Scientist: The target is DNA polymerase III subunit delta from Rhodobacterales, possibly just one domain: MQDVLTLISSLKRPTLLVRTARHGIADYNRVVHLRRALKAETLPGPGQAIIKLMEIEAVVDQQRKTKRAEYSVAHHVEILVALMCEARILKSQKSARSAAMAEG

The starting binder is: SNKELIEQIAEFLASLPGNRKPVEEMMMLFRELIKMVKELEESKKKSSKKRKKIIKKLEKMLDKLIKLLYKFLMKMARNKDDDDDDD

Predicted starting complex, target first:
Amino acid sequence: MQDVLTLISSLKRPTLLVRTARHGIADYNRVVHLRRALKAETLPGPGQAIIKLMEIEAVVDQQRKTKRAEYSVAHHVEILVALMCEARILKSQKSARSAAMAEG
Amino acid sequence: SNKELIEQIAEFLASLPGNRKPVEEMMMLFRELIKMVKELEESKKKSSKKRKKIIKKLEKMLDKLIKLLYKFLMKMARNKDDDDDDD
Repeated sequence: MQDVLTLISSLKRPTLLVRTARHGIADYNRVVHLRRALKAETLPGPGQAIIKLMEIEAVVDQQRKTKRAEYSVAHHVEILVALMCEARILKSQKSARSAAMAEG
Repeated sequence: SNKELIEQIAEFLASLPGNRKPVEEMMMLFRELIKMVKELEESKKKSSKKRKKIIKKLEKMLDKLIKLLYKFLMKMARNKDDDDDDD
């Protein structure tokens, strides 16, 4: 797995947080969850979504580390789920593009 | 590690109100998990193959508990505007 899942593991987030987020992958609905996570009317492609989500996740993780009252573990899980899912979509798109060019 | 993960689960569950039905379900499964950890510790002189089988069963139990935890968190986040509090 050479995707955001590997990157998230390298970021040293609590194991429970990451494991919990993995259970959200099957329930992920891009239209519902990504729009909420980004607070956006129009959804970007997976690459741009990942960039935006990583910026949001960094802020949320800092709230966790500093024990801010506005920190929500549920919100943090939602962000991580979106990251994992968008990374999977991006990888799938790159694989499909490579296969299409080879079949050319 | 599994020990670190189990400690994180214990800390999280301890922070939850204990009078909620989903919390009771998670606590019951957590107790079963702890019993399995004790069985693993008591079986340290078993063969490496047998210990690995017990560890795999432990991993499945952890995954089930974490799935319940995920469902609880997402339900709490979705139901903030409902009468889903204790009556």

All structures and outcomes here are computed predictions, unchecked by experiment.

The first step makes Leu5Lys and Ala77Asp in the binder. Leu5 rests against target Thr15 and Leu16, while Ala77 grazes target Ala74 and Glu78. Does this reduce affinity?

Colleague: Yes, predicted affinity falls sharply, and no reliable pose emerges. Lysine may suit the greasy Leu16 poorly, and aspartate may repel Glu78. The starting design remains the incumbent.

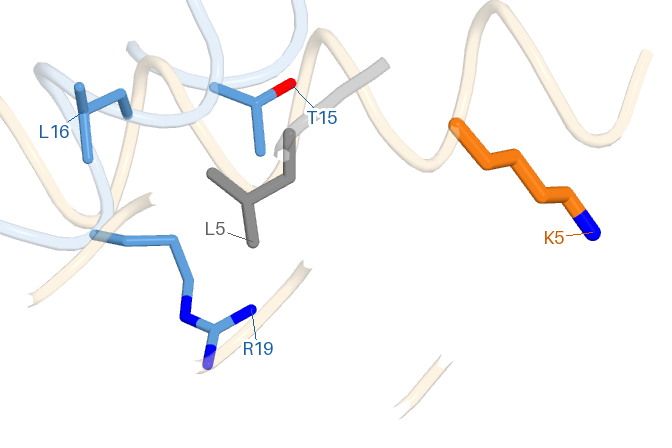
Leu5Lys overlaid on the earlier pose near target Thr15, Leu16 and Arg19, with the old side chain gray, the new orange and target residues blue. Each close-up shows one of several predicted models, with close polar atoms joined by dashes; the discussion ignores those that don't recur across predictions.

Scientist: Give me a call on Leu5Tyr, Gln8Met and Tyr70Gln. Besides Leu5's contacts, Gln8 hydrogen-bonds to the backbone of target Thr15 and Leu16, and Tyr70 lies across target Thr20, His23, Gly24 and Val77.

Colleague: Cut; predicted binding is far worse, with no dependable pose. Methionine cannot reproduce those hydrogen bonds and glutamine lacks tyrosine's broad ring, so either could contribute.

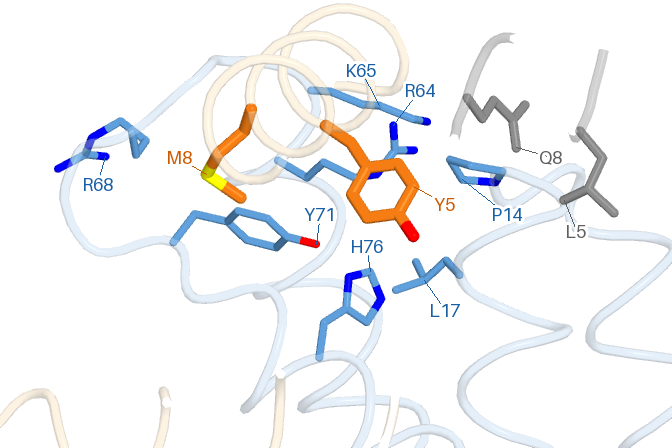
Leu5Tyr and Gln8Met overlaid on the earlier pose, with target residues including Pro14, Leu17 and Tyr71.

Scientist: Leu62 has no steady target contact, and Leu73 meets target Val73. What do Leu62Tyr and Leu73Phe do to affinity?

Colleague: They lower it greatly in the prediction. Tyr62 skims target Arg19, and Phe73 reaches target Thr20, Val73, Ala74 and Val77. But binder Asp63 loses its hydrogen bond to target His23, and binder Leu69 and Met74 lose some packing. The added bulk may wedge the helix away.

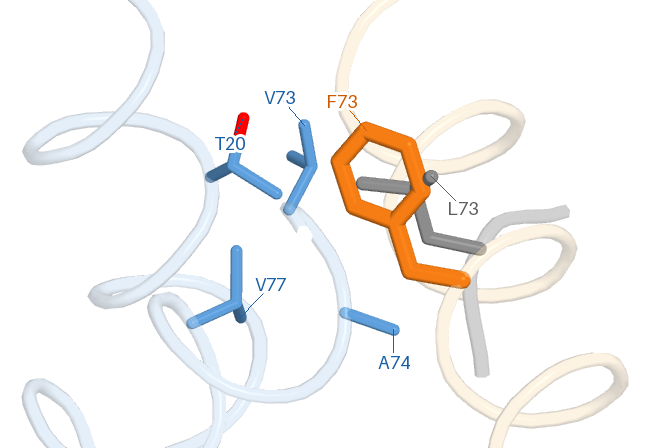
Leu73Phe beside target Thr20, Val73, Ala74 and Val77.

Scientist: Leu5Met, Ile66Phe and Leu69Phe: keep or toss? Leu5 and Leu69 both touch target Leu16, Leu69 also meets Thr20, and Ile66 nestles among target Leu16, Arg19, Thr20 and His23.

Colleague: Toss; modelled binding worsens. Met5 loses Leu16, neither new ring holds Thr20, and Phe66 also loses His23. Binder Leu73 gains target Ala74, but binder Ile9, Asp63 and Tyr70 all shed contacts. Perhaps the rings cannot settle as closely as the smaller side chains.

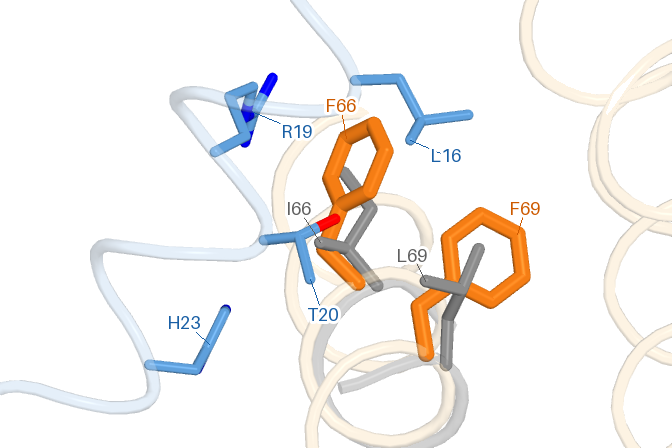
Ile66Phe and Leu69Phe beside target Leu16, Arg19, Thr20 and His23.

Scientist: How does a variant with Ile66Arg, Lys67His and Met74Ile fare against the incumbent? Ile66 and Lys67 both touch target His23, and Met74 covers target Ala74, Val77 and Glu78.

Colleague: Far worse by prediction, and the pose changes. Arg66 forms salt bridges with target Glu57 and Asp61, close to the like charges of Arg64 and Lys65, while His67 and Ile74 find no steady partner. Arginine probably suits the original site poorly, with target Arg19 alongside.

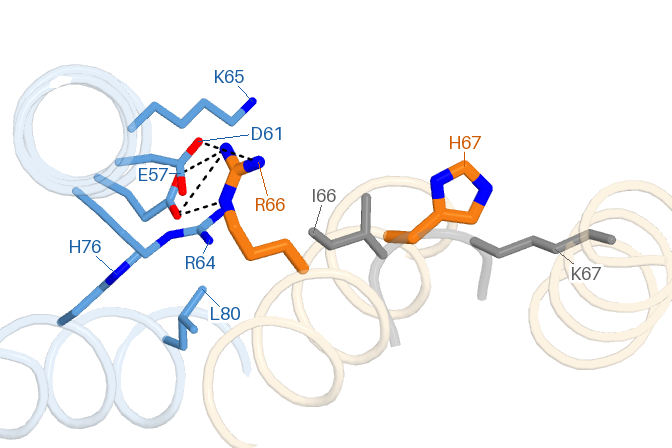
Ile66Arg and Lys67His, with the old binder overlaid on the new pose, near target Glu57, Asp61, Arg64 and Lys65.

Scientist: Do Leu62Ile, Asp63Val and Tyr70Arg reduce affinity? Leu62 is off the interface, Asp63 makes a salt bridge with target Arg19 and a hydrogen bond with His23, and Tyr70 covers the patch around target Gly24.

Colleague: Yes, predicted affinity drops steeply, leaving no trustworthy pose. Valine can make neither of aspartate's bonds, and arginine puts charge where a ring lay. Both are plausible causes.

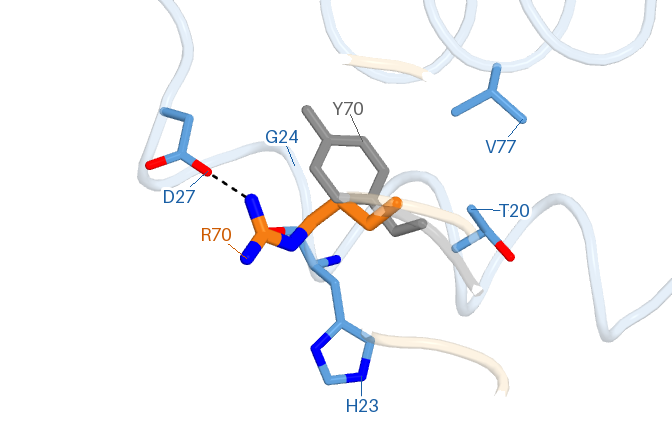
Tyr70Arg with target Thr20, His23, Gly24, Asp27 and Val77.

Scientist: Your call on Leu69Phe and Tyr70Phe? Both old residues touch target Thr20, with Leu69 reaching Leu16 and Tyr70 reaching His23, Gly24 and Val77.

Colleague: Cut; expected binding worsens. Both rings keep the old partners, though binder Ile66 loses target Leu16. Crowding at 69 or the missing hydroxyl at 70 might matter, but the contacts don't settle it.

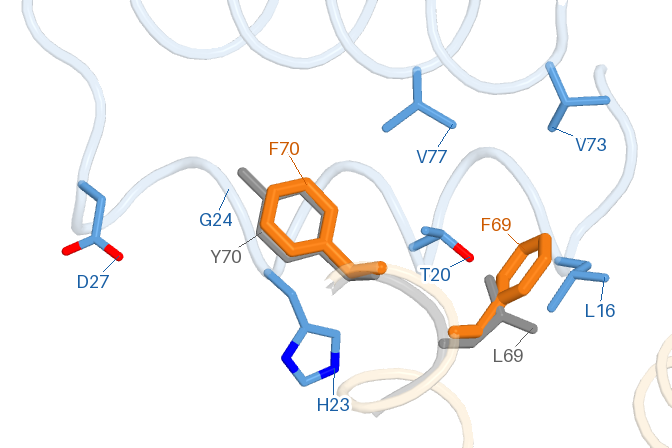
Tyr70Phe and Leu69Phe with target residues including Leu16, Thr20, His23 and Val77.

Scientist: Phe12 brushes target Leu16 and Val73, and Ile66 sits between target Leu16 and His23. What do Phe12Arg and Ile66Phe do to affinity?

Colleague: They lower it severely in the model, with no credible pose. Ile66Phe appeared earlier in a variant that still docked, so suspicion falls partly on putting a charged Arg12 beside hydrophobic residues.

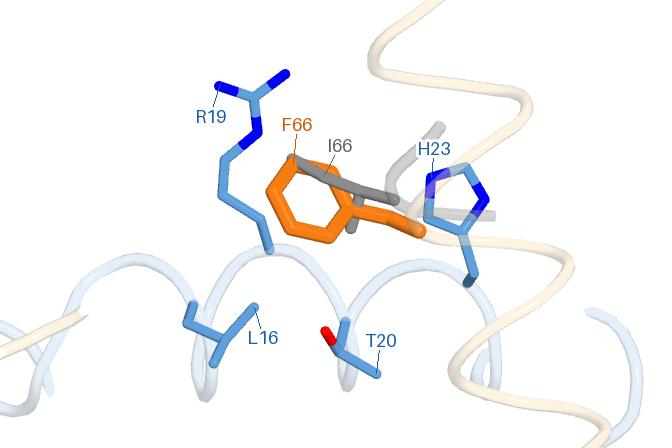
Ile66Phe with target Leu16, Arg19, Thr20 and His23.

Scientist: Met27Lys and Asp83Glu: keep or toss? Met27, in the binder's second helix, and Asp83, near its end, have no steady target contact.

Colleague: Keep; predicted binding improves, and this becomes the incumbent. Neither new residue engages the target, although binder Leu73 gains target Ala74. The effect is presumably indirect, and the contacts explain little.

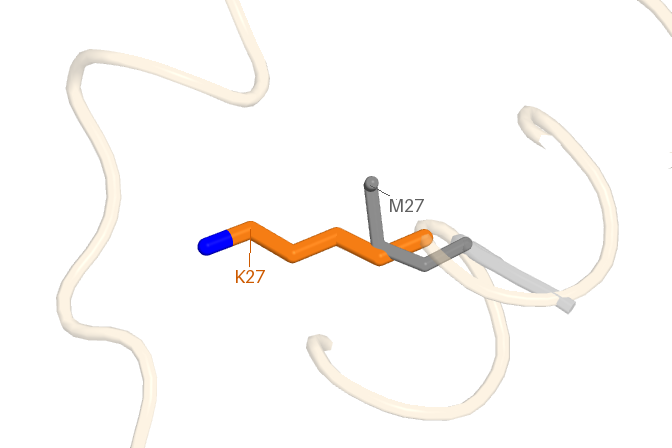
Met27Lys, with no target residue close enough to draw.

Scientist: How does Ile66His with Leu69Gln and Ala77Lys compare with the incumbent? Ile66 and Leu69 share target Leu16 and Thr20, and Ala77 lies lightly against target Ala74 and Glu78.

Colleague: It is predicted to fare far worse, without a convincing pose. Polar side chains at 66 and 69 probably cover Leu16 poorly, and any attraction between Lys77 and Glu78 fails to compensate.

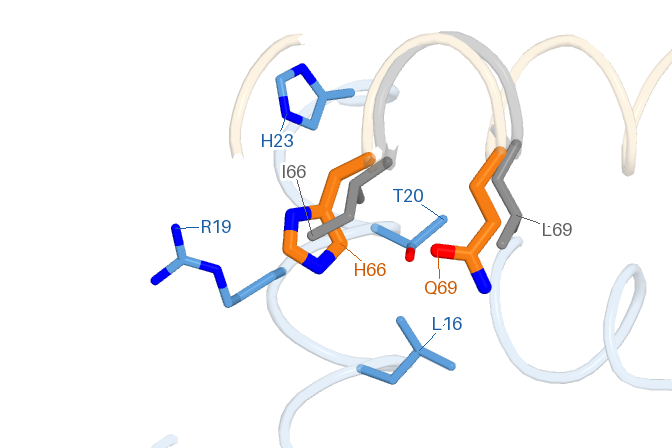
Ile66His and Leu69Gln with target Leu16, Arg19, Thr20 and His23.

Scientist: Leu5 and Ile9, on the binder's first helix, both press on target Leu16. Do Leu5Ile and Ile9Thr reduce affinity?

Colleague: Yes, modelled affinity decreases. Ile5 touches target Thr15 and Arg19 but leaves Leu16, which the smaller, more polar Thr9 only grazes. Thinner hydrophobic cover over Leu16 is the likely cost.

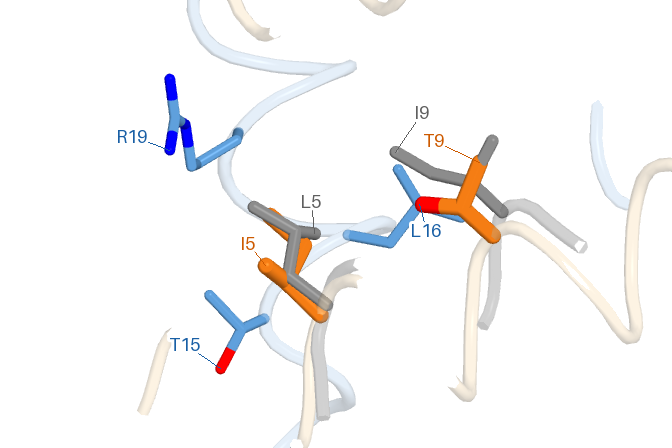
Leu5Ile and Ile9Thr beside target Thr15, Leu16 and Arg19.

Scientist: Give me a call on Leu58Thr, Leu69Ile and Leu73Ile. Leu58 has no steady target partner, Leu69 meets target Leu16 and Thr20, and Leu73 meets target Val73 and Ala74.

Colleague: Keep; computed binding improves, so all three join the incumbent. Thr58 stays clear of the target, Ile69 touches its partners only lightly, and Ile73 retains both of its own. Binder Leu62 now leans on target Arg19. Isoleucine's compact shape may let the helix seat better, but no single replacement can take the credit.

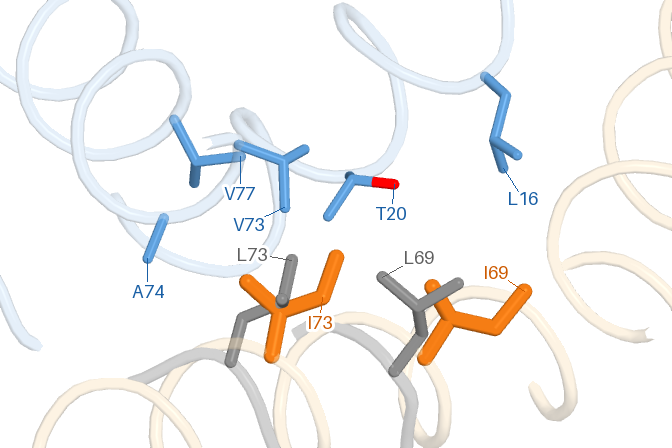
Leu73Ile and Leu69Ile beside target Leu16, Thr20, Val73, Ala74 and Val77.

Scientist: What do Met28Lys, Glu39Gln and Lys46Pro do to affinity? The first two are in the second helix and the third is in a loop, all without steady target contacts.

Colleague: Nothing meaningful; predicted affinity holds, and the incumbent stays. The new residues also remain off the interface. A salt bridge between binder Glu59 and target Arg19 disappears, suggesting it is dispensable.

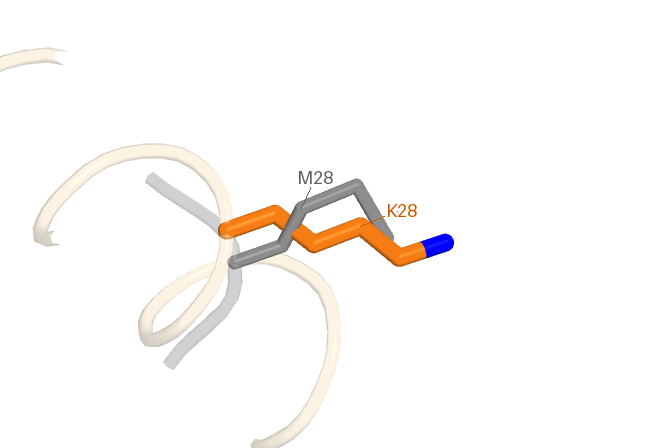
Met28Lys, with no target residue within drawing range.

Scientist: Phe72Tyr and Asp84Pro: keep or toss? Both positions are on the third helix, with no lasting target contact.

Colleague: Either; expected binding is about the same, so they are not carried forward. Neither new side chain engages the target, which probably explains the tolerance.

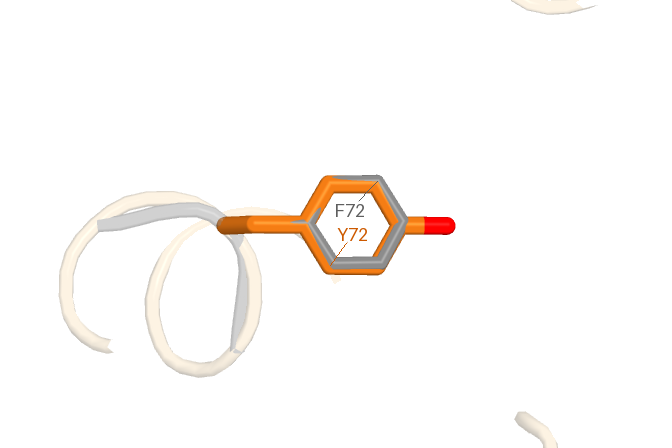
Phe72Tyr, with no target residue near enough to show.

Scientist: How does Leu5Phe with Glu59Lys and Asp63His fare? Leu5 now touches target Thr15, Leu16 and Arg19. Both acids pair with Arg19, and Asp63 also bonds to target His23.

Colleague: Far worse than the incumbent, by prediction. Phe5 keeps its partners, but Lys59 has none and His63 merely rests against His23. Binder Leu62 loses Arg19, and Ile66 loses Leu16. Stripping both acids from Arg19 is the likeliest cause, especially Asp63, since losing Glu59's bridge was tolerated earlier.

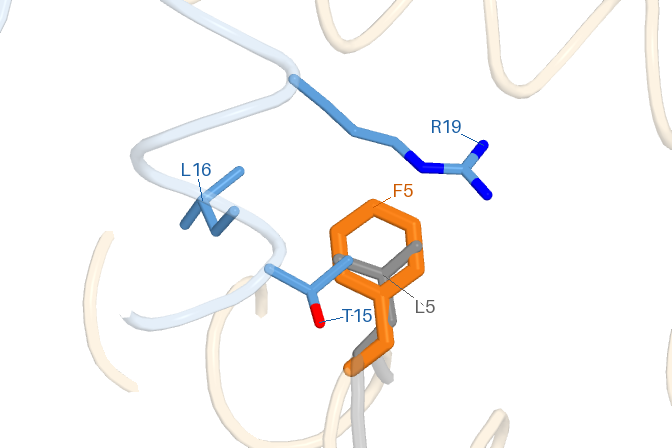
Leu5Phe beside target Thr15, Leu16 and Arg19.

Scientist: Do Asp63Thr, Ile69His and Tyr70Met reduce affinity? Asp63 holds target Arg19 and His23, Ile69 skims target Leu16 and Thr20, and Tyr70 spans target Thr20 to Gly24 and reaches Val77.

Colleague: Yes, predicted affinity falls a long way, and the pose is unreliable. Threonine cannot form a salt bridge and methionine offers no flat ring, though their effects cannot be separated from that of His69.

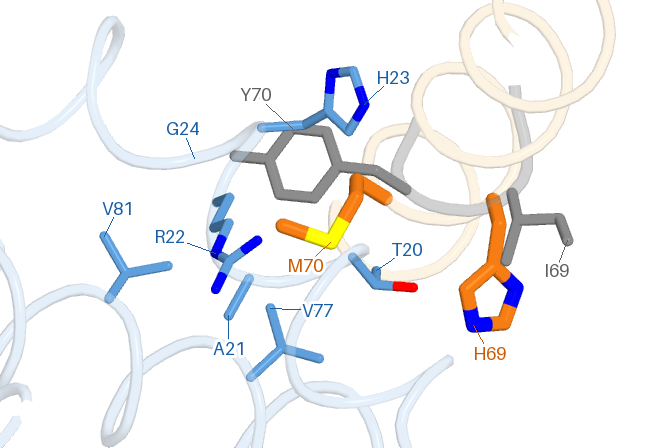
Tyr70Met and Ile69His overlaid on the earlier pose, with target residues including Thr20, His23, Gly24 and Val77.

Scientist: Your call on Asp63Leu and Met74Gln? Asp63 bonds to target Arg19 and His23, while Met74 lies along target Ala74, Val77 and Glu78.

Colleague: Cut; modelled binding is much worse. Leu63 only brushes its old partners, and Gln74 scarcely reaches Val77. Binder Ile73 gains target Val77, but binder Leu5, Glu59 and Leu62 all lose Arg19. The helix seems to loosen at both the charged and the hydrophobic end of the interface.

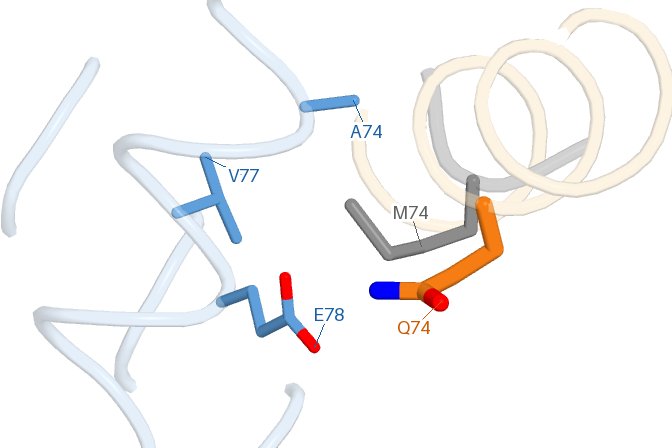
Met74Gln beside target Ala74, Val77 and Glu78.

Scientist: Leu5 and Ile66 both contact target Leu16 and Arg19. What do Leu5Trp and Ile66Asp do to affinity?

Colleague: They lower it heavily in the prediction, and no clear pose remains. Even with Arg19 nearby, burying aspartate against Leu16 is probably costly, and tryptophan may be too large.

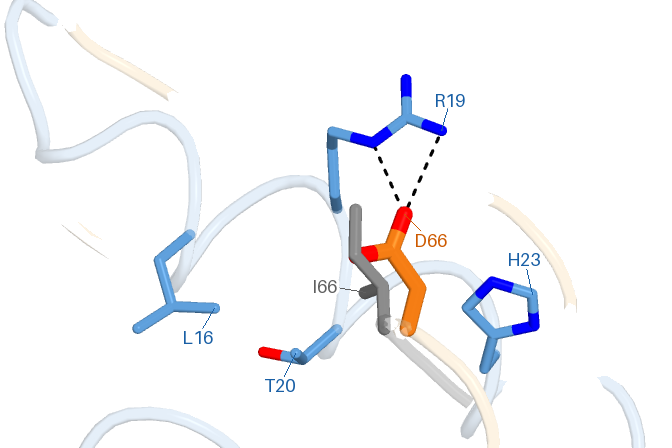
Ile66Asp with target Leu16, Arg19, Thr20 and His23.

Scientist: Gln8Lys and Tyr70Lys: keep or toss? Gln8 touches target Pro14 and Leu16 and bonds to the backbone of Thr15 and Leu16. Tyr70 still covers target Thr20, His23, Gly24 and Val77.

Colleague: Toss; predicted binding is far worse, with no secure pose. That backbone lies at the start of a target helix, where exposed NH groups should suit glutamine's oxygen better than lysine's positive charge. Lysine also lacks the flat face of Tyr70.

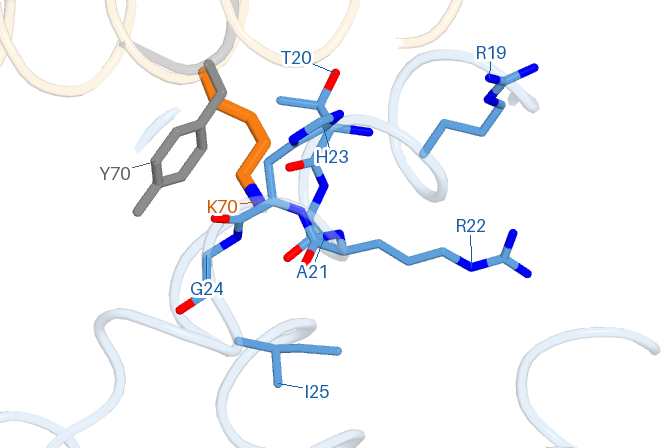
Gln8Lys's companion replacement, Tyr70Lys, overlaid on the earlier pose near target Arg19, Thr20, His23 and Gly24.

Scientist: Which design comes out best, and what does this target want?

Colleague: The best carries Met27Lys, Leu58Thr, Leu69Ile, Leu73Ile and Asp83Glu. It has a confidently modelled interface and is predicted to bind better than the start: SNKELIEQIAEFLASLPGNRKPVEEMKMLFRELIKMVKELEESKKKSSKKRKKIIKKTEKMLDKLIKLIYKFIMKMARNKDDEDDDD

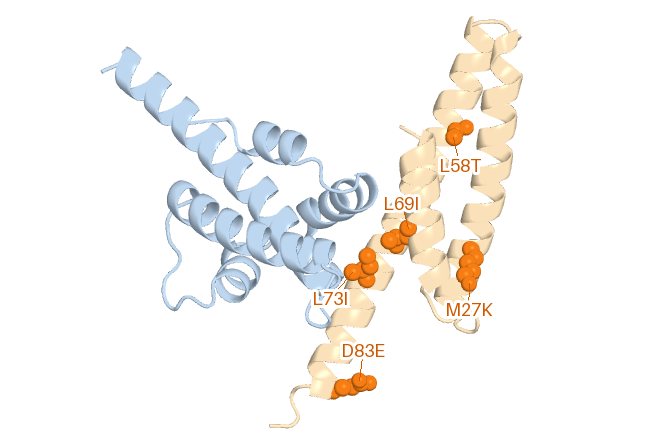
The final complex, with the target pale blue, the binder pale orange and side chains that differ from the start as orange spheres.

Colleague: Every step combines replacements, so the lessons for individual positions are inferences. On the binder's first helix, the predictions favor Leu5 and Ile9 as hydrophobic cover for target Leu16, with Gln8 hydrogen-bonding to the neighboring backbone.

On the third helix, they favor an acid at 63 for target Arg19 and His23, supported by Glu59, Leu62 and Lys67. They favor compact hydrophobic residues at 66, 69 and 73, tyrosine at 70 over target Thr20, His23, Gly24 and Val77, and methionine at 74 along target Ala74, Val77 and Glu78.

They argue against losing the acid at 63 or the tyrosine at 70, against putting polar or charged groups into the hydrophobic contacts, and against bulky rings at 66, 69 or 73, even when a ring gains contacts of its own.